Student: The target is a tail shaft protein from Lactobacillales, possibly just one domain of it: MKKMKNALRKHYIAPYDPEHPDTVPEESAYLWIAKGVKESAPENDEDTDDAAYFDGDGTPEEIVISKKRGRSFEGHRDYGDAAQNYVADLEDAIGDELLCWYKEVQADGKQLKEGPARLSEIEIGDGEASEFESIKFKITWIKKPTKKAVVSAS

The starting design is a 65-residue minibinder: SLKKIIAKLKRLIRMTYRRMAEATAEVKRQGEGGKKWYAYILMFKQYKRRHAKLIAELEYYQAQQ

Here is the predicted structure of the unmutated complex.
Amino acid sequence: MKKMKNALRKHYIAPYDPEHPDTVPEESAYLWIAKGVKESAPENDEDTDDAAYFDGDGTPEEIVISKKRGRSFEGHRDYGDAAQNYVADLEDAIGDELLCWYKEVQADGKQLKEGPARLSEIEIGDGEASEFESIKFKITWIKKPTKKAVVSAS
Amino acid sequence: SLKKIIAKLKRLIRMTYRRMAEATAEVKRQGEGGKKWYAYILMFKQYKRRHAKLIAELEYYQAQQ
């Protein structure tokens, strides 16, 4: 059994190209979310409803009707970092301007999840005057991400 | 006010134009095949779309004067 530190999980963001909305971004389109980032956490949410079916006894069953999958990030603003600069420039953006691609690689490097996503909850500059400037943001896949094994050679 | 809106739009237009130029310069610095080269191409396209939208908004509000 081998335990892995959370920092070994890798996170990447790519700008959205509306001219090619279904094309998986190439490696050079991705920016690494790492420098200055102190914390990441899963942001998963499920909505449920109750239903009773004619093939049952009429007792309501809880059914998951939607699922959101995402990740939140918190850290210190680093003006030299490309991923942070991309996210920060979208602080006042709305709608489809917040679309992106998000890729997450497991800490052991063997599997990844990848898909179109949306940025939200971008907050920059929180804190006291004597503290380093903060950056916080959330990335949520807009549909179920594609799971892939990481292939060592292609 | 209308004057404040127009002034804000003019500042945003200048900023997005500068961002476009910066993205283009970084594409050249990375070179084809660089590790971030396509990301900067996509950023340029995004700033270009935003720039065009801001110009259209500016023209709309200038017509209200």
């Amino acid at each position: 059994m081998k335990k892995m530190k959370n920092a070994l999980r890798k996170h990447y963001i790519a700008p959205y190209d509306p001219e090619h909305p279904d094309t998986v971004p190439e490696e050079s389109a991705y920016l690494w979310i790492a420098k200055g980032v102190k914390e990441s956490a899963p942001e998963n949410d499920e909505d449920t409803d109750d239903a009773a079916y004619f093939d049952g006894d009429g007792t309501p069953e809880e059914i998951v009707i939607s699922k959101k999958r995402g990740r939140s990030f918190e850290g210190h603003r680093d003006y030299g970092d490309a991923a942070q600069n991309y996210v920060a420039d979208l602080e006042d953006a709305i709608g489809d301007e917040l679309l992106c691609w998000y890729k997450e690689v497991q800490a052991d490097g063997k599997q990844l999840k990848e898909g179109p996503a949306r940025l939200s909850e971008i907050e920059i500059g929180d804190g006291e005057a004597s503290e380093f400037e903060s950056i916080k943001f959330k990335i949520t896949w807009i549909k179920k991400p594609t799971k892939k094994a990481v292939v060592s050679a292609s | 006010s209308l004057k404040k809106i127009i002034a804000k739009l003019k500042r945003l237009i200048r900023m997005t134009y500068r961002r476009m130029a910066e993205a283009t310069a970084e594409v050249k610095r990375q070179g084809e095949g660089g590790k971030k080269w396509y990301a900067y191409i996509l950023m340029f396209k995004q700033y270009k779309r935003r720039h065009a939208k801001l110009i259209a908004e500016l023209e709309y509000y200038q017509a209200q004067q």

Where do they meet?

Tutor: The target offers a loop from Pro15 to Glu19, a stretch from Glu26 to Leu31, and a largely helical region from Ala82 to Glu97, mixing acidic and hydrophobic side chains. The binder engages mainly through its second helix. Every structure and effect on binding here comes from computation, not experiment. Each trial is compared with the baseline, the best design so far.

Student: Does K53R compromise binding relative to the start?

Tutor: No, it's a large predicted improvement, and it becomes the baseline. On the binder's second helix, Arg53 keeps lysine's salt bridge to target Glu97 and also rests against target Ile94, plausibly through its longer reach and flat guanidinium group. On the first helix, binder Lys8 and Leu12 gain contacts with target Asp92.

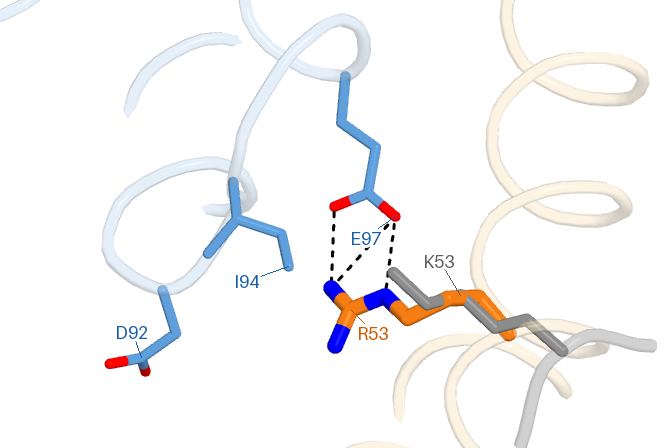
K53R, with the old side chain gray, the new one orange, and target Asp92, Ile94 and Glu97 blue. Each close-up shows one of several predicted models, with close polar atoms joined by dashes; some don't hold up in repeat predictions, and the text doesn't count them.

Student: How does R53H alter the interaction?

Tutor: The predicted interaction is greatly diminished. No reliable bound arrangement emerges. Histidine is shorter and mostly uncharged, so it probably cannot replace arginine against target Ile94 and Glu97.

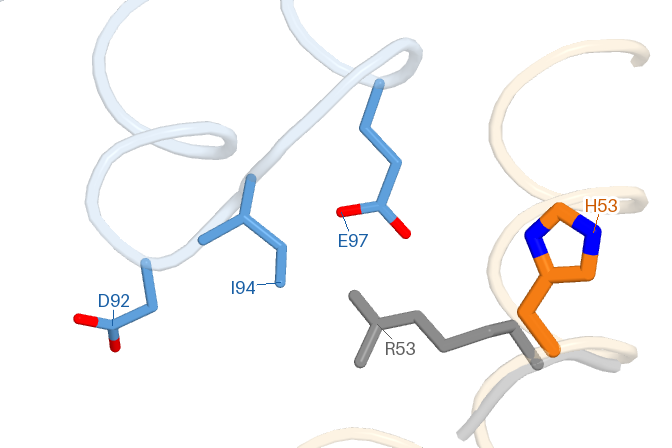
R53H beside target Asp92, Ile94 and Glu97.

Student: Is binding better after W37R, or not?

Tutor: Not better; it's predicted to be far worse. Binder Trp37, early in the second helix, only grazes target Ser28, yet with arginine the binder cannot be placed with confidence. Contacts don't explain this, though the ring may support the binder's own shape.

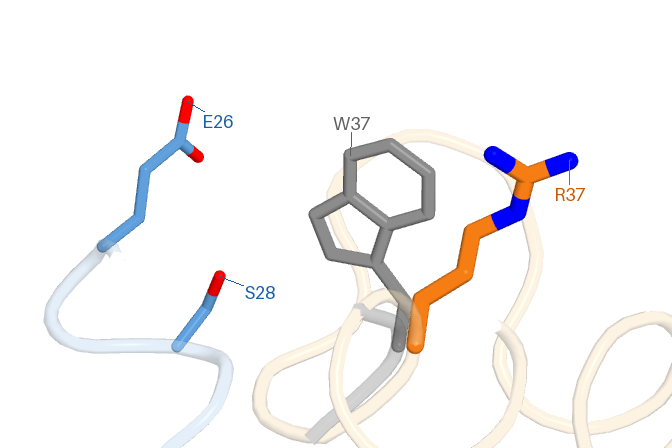
W37R near target Glu26 and Ser28.

Student: Is the Y38K variant a weaker or stronger partner?

Tutor: Apparently neither, as modelled, so the baseline stays. Like binder Tyr38, lysine lies against target Glu26, Ser28 and Ala29 and keeps a backbone hydrogen bond to Ser28. This suggests the aromatic ring is dispensable. Elsewhere, binder Lys36 gains contact with target Ala82, while binder Lys45 loses its salt bridge to target Asp17.

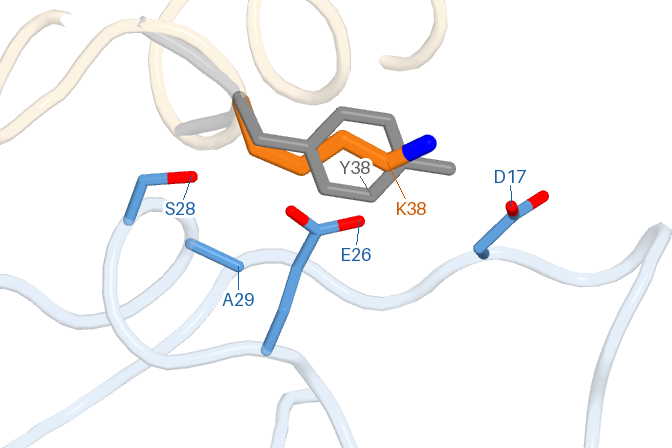
Y38K with target Asp17, Glu26, Ser28 and Ala29.

Student: Does R49M compromise binding relative to the baseline?

Tutor: Yes, severely, in the prediction. Binder Arg49, on the second helix, hydrogen-bonds to the backbone of target Tyr16 and leans on target Pro18. Methionine's side chain cannot donate that bond and contacts target Glu97 instead. Letting go of the loop probably explains the loss.

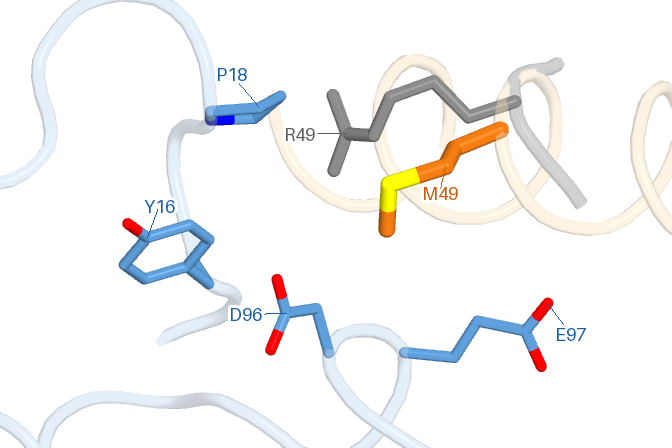
R49M among target Tyr16, Pro18, Asp96 and Glu97.

Student: What does L12K do to the interaction?

Tutor: It diminishes the computed interaction. Binder Leu12 sits against target Asp92, whereas lysine finds no lasting partner, and binder Lys8 loses its salt bridge to that aspartate. An opposite charge nearby doesn't guarantee pairing; leucine's packing seems more useful here.

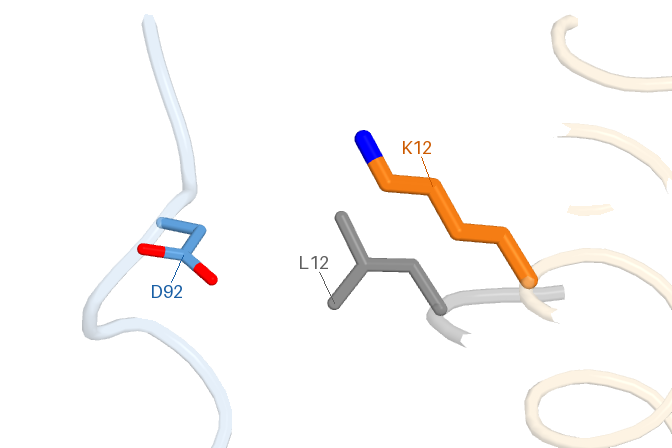
L12K beside target Asp92.

Student: Is binding better after Q46W?

Tutor: No, it's predicted to be much worse. Binder Gln46, on the second helix, hydrogen-bonds to target Tyr86 and the backbone of target Glu97. Tryptophan touches target Pro15, Tyr86 and Leu90 but makes neither bond. Binder Lys8 and Leu12 also leave target Asp92, suggesting that the bulky ring shifts the binder.

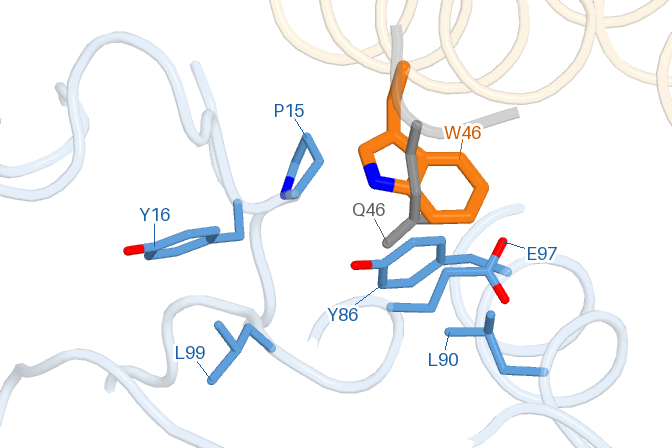
Q46W amid target Pro15, Tyr86, Leu90 and Glu97.

Student: Does A39H make a weaker or stronger partner?

Tutor: Far weaker, it appears from the model. Binder Ala39 nestles against target Ala29 and Leu31, with a backbone hydrogen bond to target Ser28. Histidine reaches target Pro15 and bonds to the target's Ala29 backbone, but binder positions 38 and 39 both lose their backbone bonds to Ser28. That close approach probably needs a small side chain.

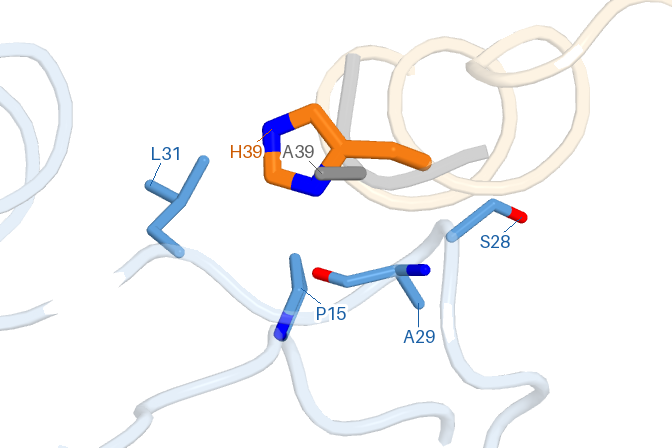
A39H with target Pro15, Ser28, Ala29 and Leu31.

Student: Does K8Y compromise binding?

Tutor: Yes, predicted binding suffers. The salt bridge from binder Lys8 to target Asp92 becomes a hydrogen bond from tyrosine, and binder Leu12 loses contact with the same aspartate. A neutral hydroxyl seems a poorer match for this carboxylate than a positive charge.

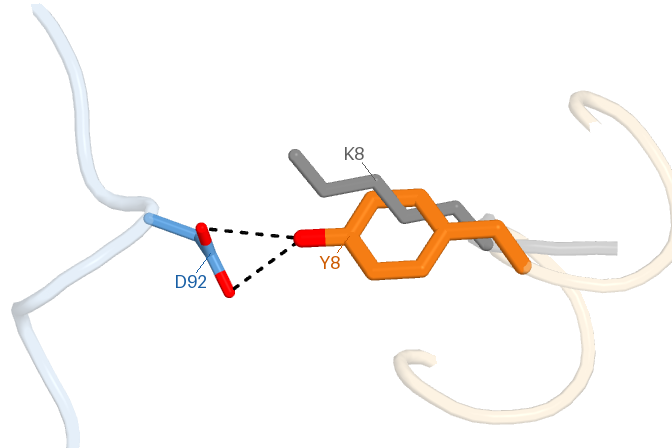
K8Y next to target Asp92.

Student: How does K36R alter the interaction?

Tutor: The modelled interaction is diminished. In the binder's loop, either side chain lies against target Leu31, and both are positive. The contacts leave the difference unexplained.

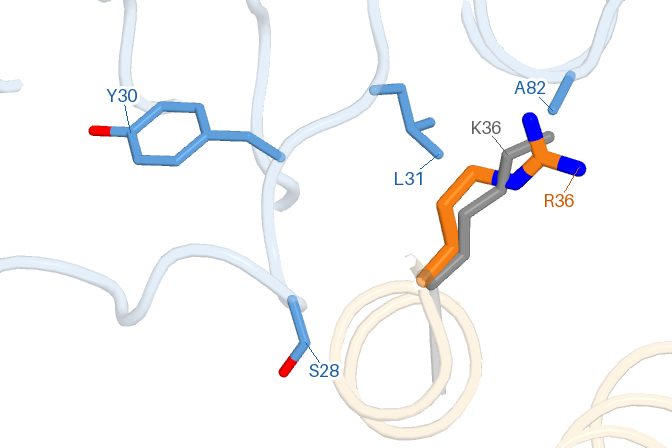
K36R near target Ser28, Tyr30, Leu31 and Ala82.

Student: Is binding better after R50N, or not?

Tutor: Not better; the prediction is far worse. Binder Arg50, on the second helix, hydrogen-bonds to the backbone of target Asp89, touches target Ala93 and forms a salt bridge with target Glu97. With asparagine there is no dependable model of the complex, but it is plausibly too short to span this patch.

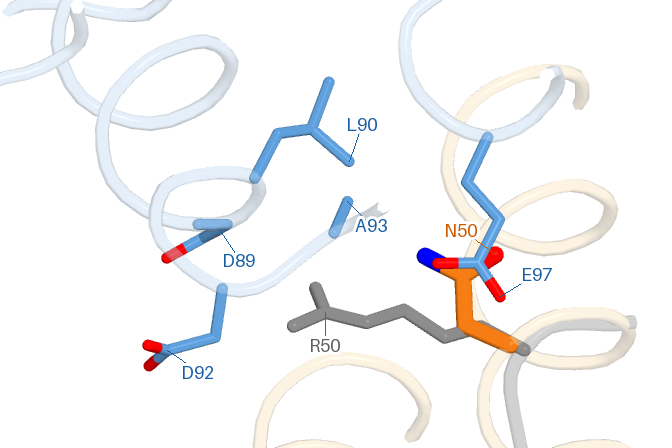
R50N among target Asp89, Leu90, Ala93 and Glu97.

Student: Is the R53P variant a weaker or stronger partner?

Tutor: Weaker, by the computation. Proline gives up binder Arg53's contacts with target Ile94 and Glu97 and forms no stable replacement. It lacks both reach and charge, and may also distort the helix.

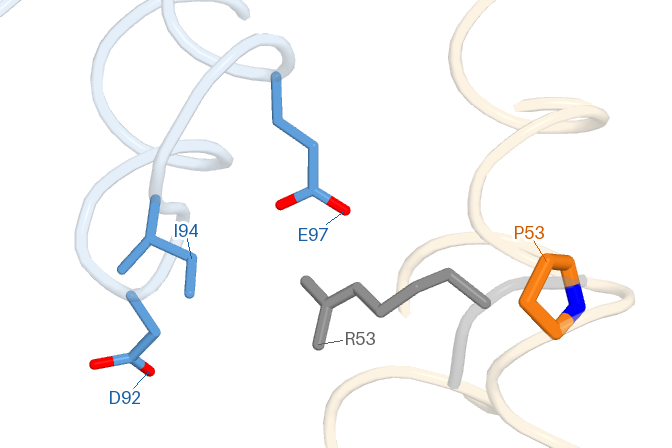
R53P with target Asp92, Ile94 and Glu97.

Student: Does R49V compromise binding?

Tutor: Yes, it's expected to, though less than methionine there. Valine makes no persistent target contact, so binder Arg49's hold on target Tyr16 and Pro18 is lost again. Both changes suggest that this loop suits a long hydrogen-bond donor.

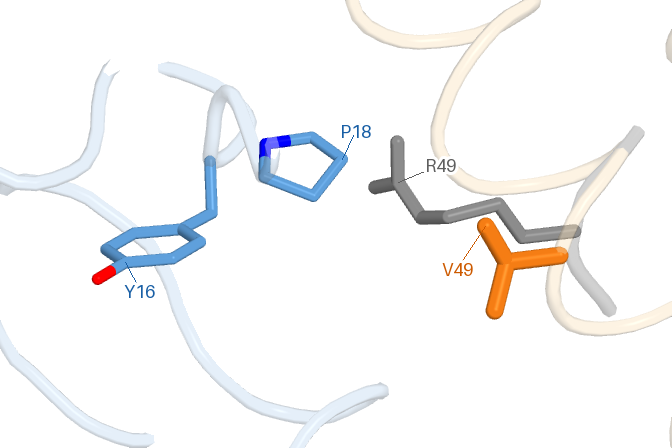
R49V beside target Tyr16 and Pro18.

Student: How does R50M affect the interaction?

Tutor: The predicted interaction is enhanced, and this change joins K53R in the baseline. Binder Met50 gives up arginine's hydrogen bond and salt bridge but lies across target Leu90, Ala93 and Glu97. Binder Met15 also meets target Asp89, and binder Arg53 bonds to the backbone of target Asp92, although binder Gln46 loses its bond to target Tyr86. Given the asparagine result, length and nonpolar packing seem to matter more here than charge.

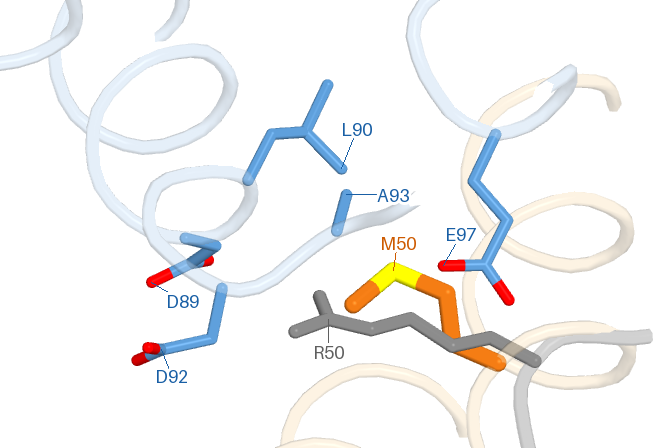
R50M among target Asp89, Leu90, Ala93 and Glu97.

Student: Is binding better after L42I?

Tutor: No, it's computed to be worse. Binder Leu42, on the second helix, rests on target Pro15 and Asp17. Isoleucine adds target Tyr16, but binder Arg49 loses its bond to that residue, and binder Tyr38 its backbone bond to target Ser28. Branching nearer the backbone may unsettle these neighbors.

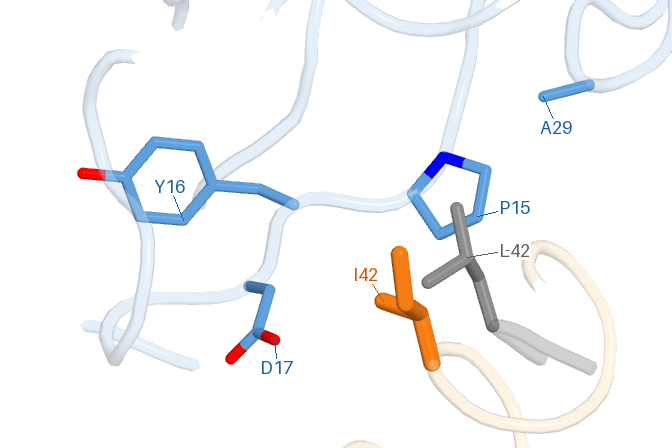
L42I with target Pro15, Tyr16, Asp17 and Ala29.

Student: And is L42Y a weaker or stronger partner?

Tutor: Weaker, the prediction suggests. Tyrosine keeps leucine's partners and reaches target Ala29, but binder Arg49 again loses its bond to target Tyr16, and binder Tyr38 stops packing against target Ser28. The larger ring may crowd a spot that leucine fits.

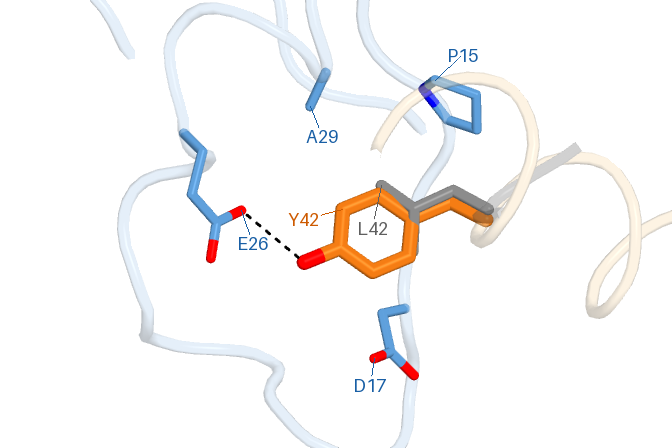
L42Y with target Pro15, Asp17, Glu26 and Ala29.

Student: Does Y38M compromise binding relative to the baseline?

Tutor: No, it's a predicted improvement, and it is carried forward. Binder Met38 still covers target Glu26, Ser28 and Ala29, though without the backbone bond to Ser28. A flexible nonpolar chain may fit this surface better, but no added contact accounts for the gain.

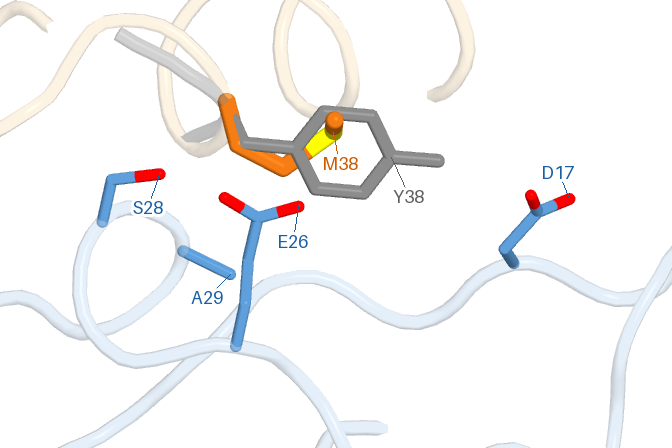
Y38M with target Asp17, Glu26, Ser28 and Ala29.

Student: Which design ranks best overall?

Tutor: The one carrying K53R, R50M and Y38M, predicted to bind far better than the start, with a confidently modelled interface: SLKKIIAKLKRLIRMTYRRMAEATAEVKRQGEGGKKWMAYILMFKQYKRMHARLIAELEYYQAQQ

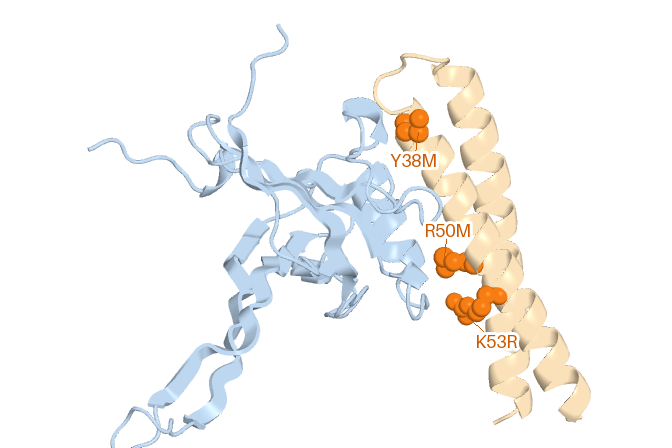
The whole final complex, with the target pale blue, the binder pale orange, and the side chains that differ from the start as orange spheres.

Student: What does this target want from a binder?

Tutor: The predictions favor a second helix that combines close packing with well-placed polar groups. On the binder, that means arginine at 53 for target Ile94 and Glu97, a long nonpolar methionine at 50 for target Leu90 and Ala93, and methionine at 38 along target Glu26, Ser28 and Ala29. They also favor keeping the binder's small Ala39, its Leu42 against target Pro15, and its Gln46 and Arg49 as hydrogen-bond partners for the target backbone. Binder Lys8 supplies charge and Leu12 packing at target Asp92, while binder Lys36 and Trp37 are preferred to arginine for less clear reasons.

The predictions disfavor bulky rings at binder positions 39, 42 and 46, isoleucine at 42, short side chains at 49, 50 and 53, and loss of the positive charge at 8, 49 or 53. Touching more of the target tends not to help when existing contacts are dislodged along the way.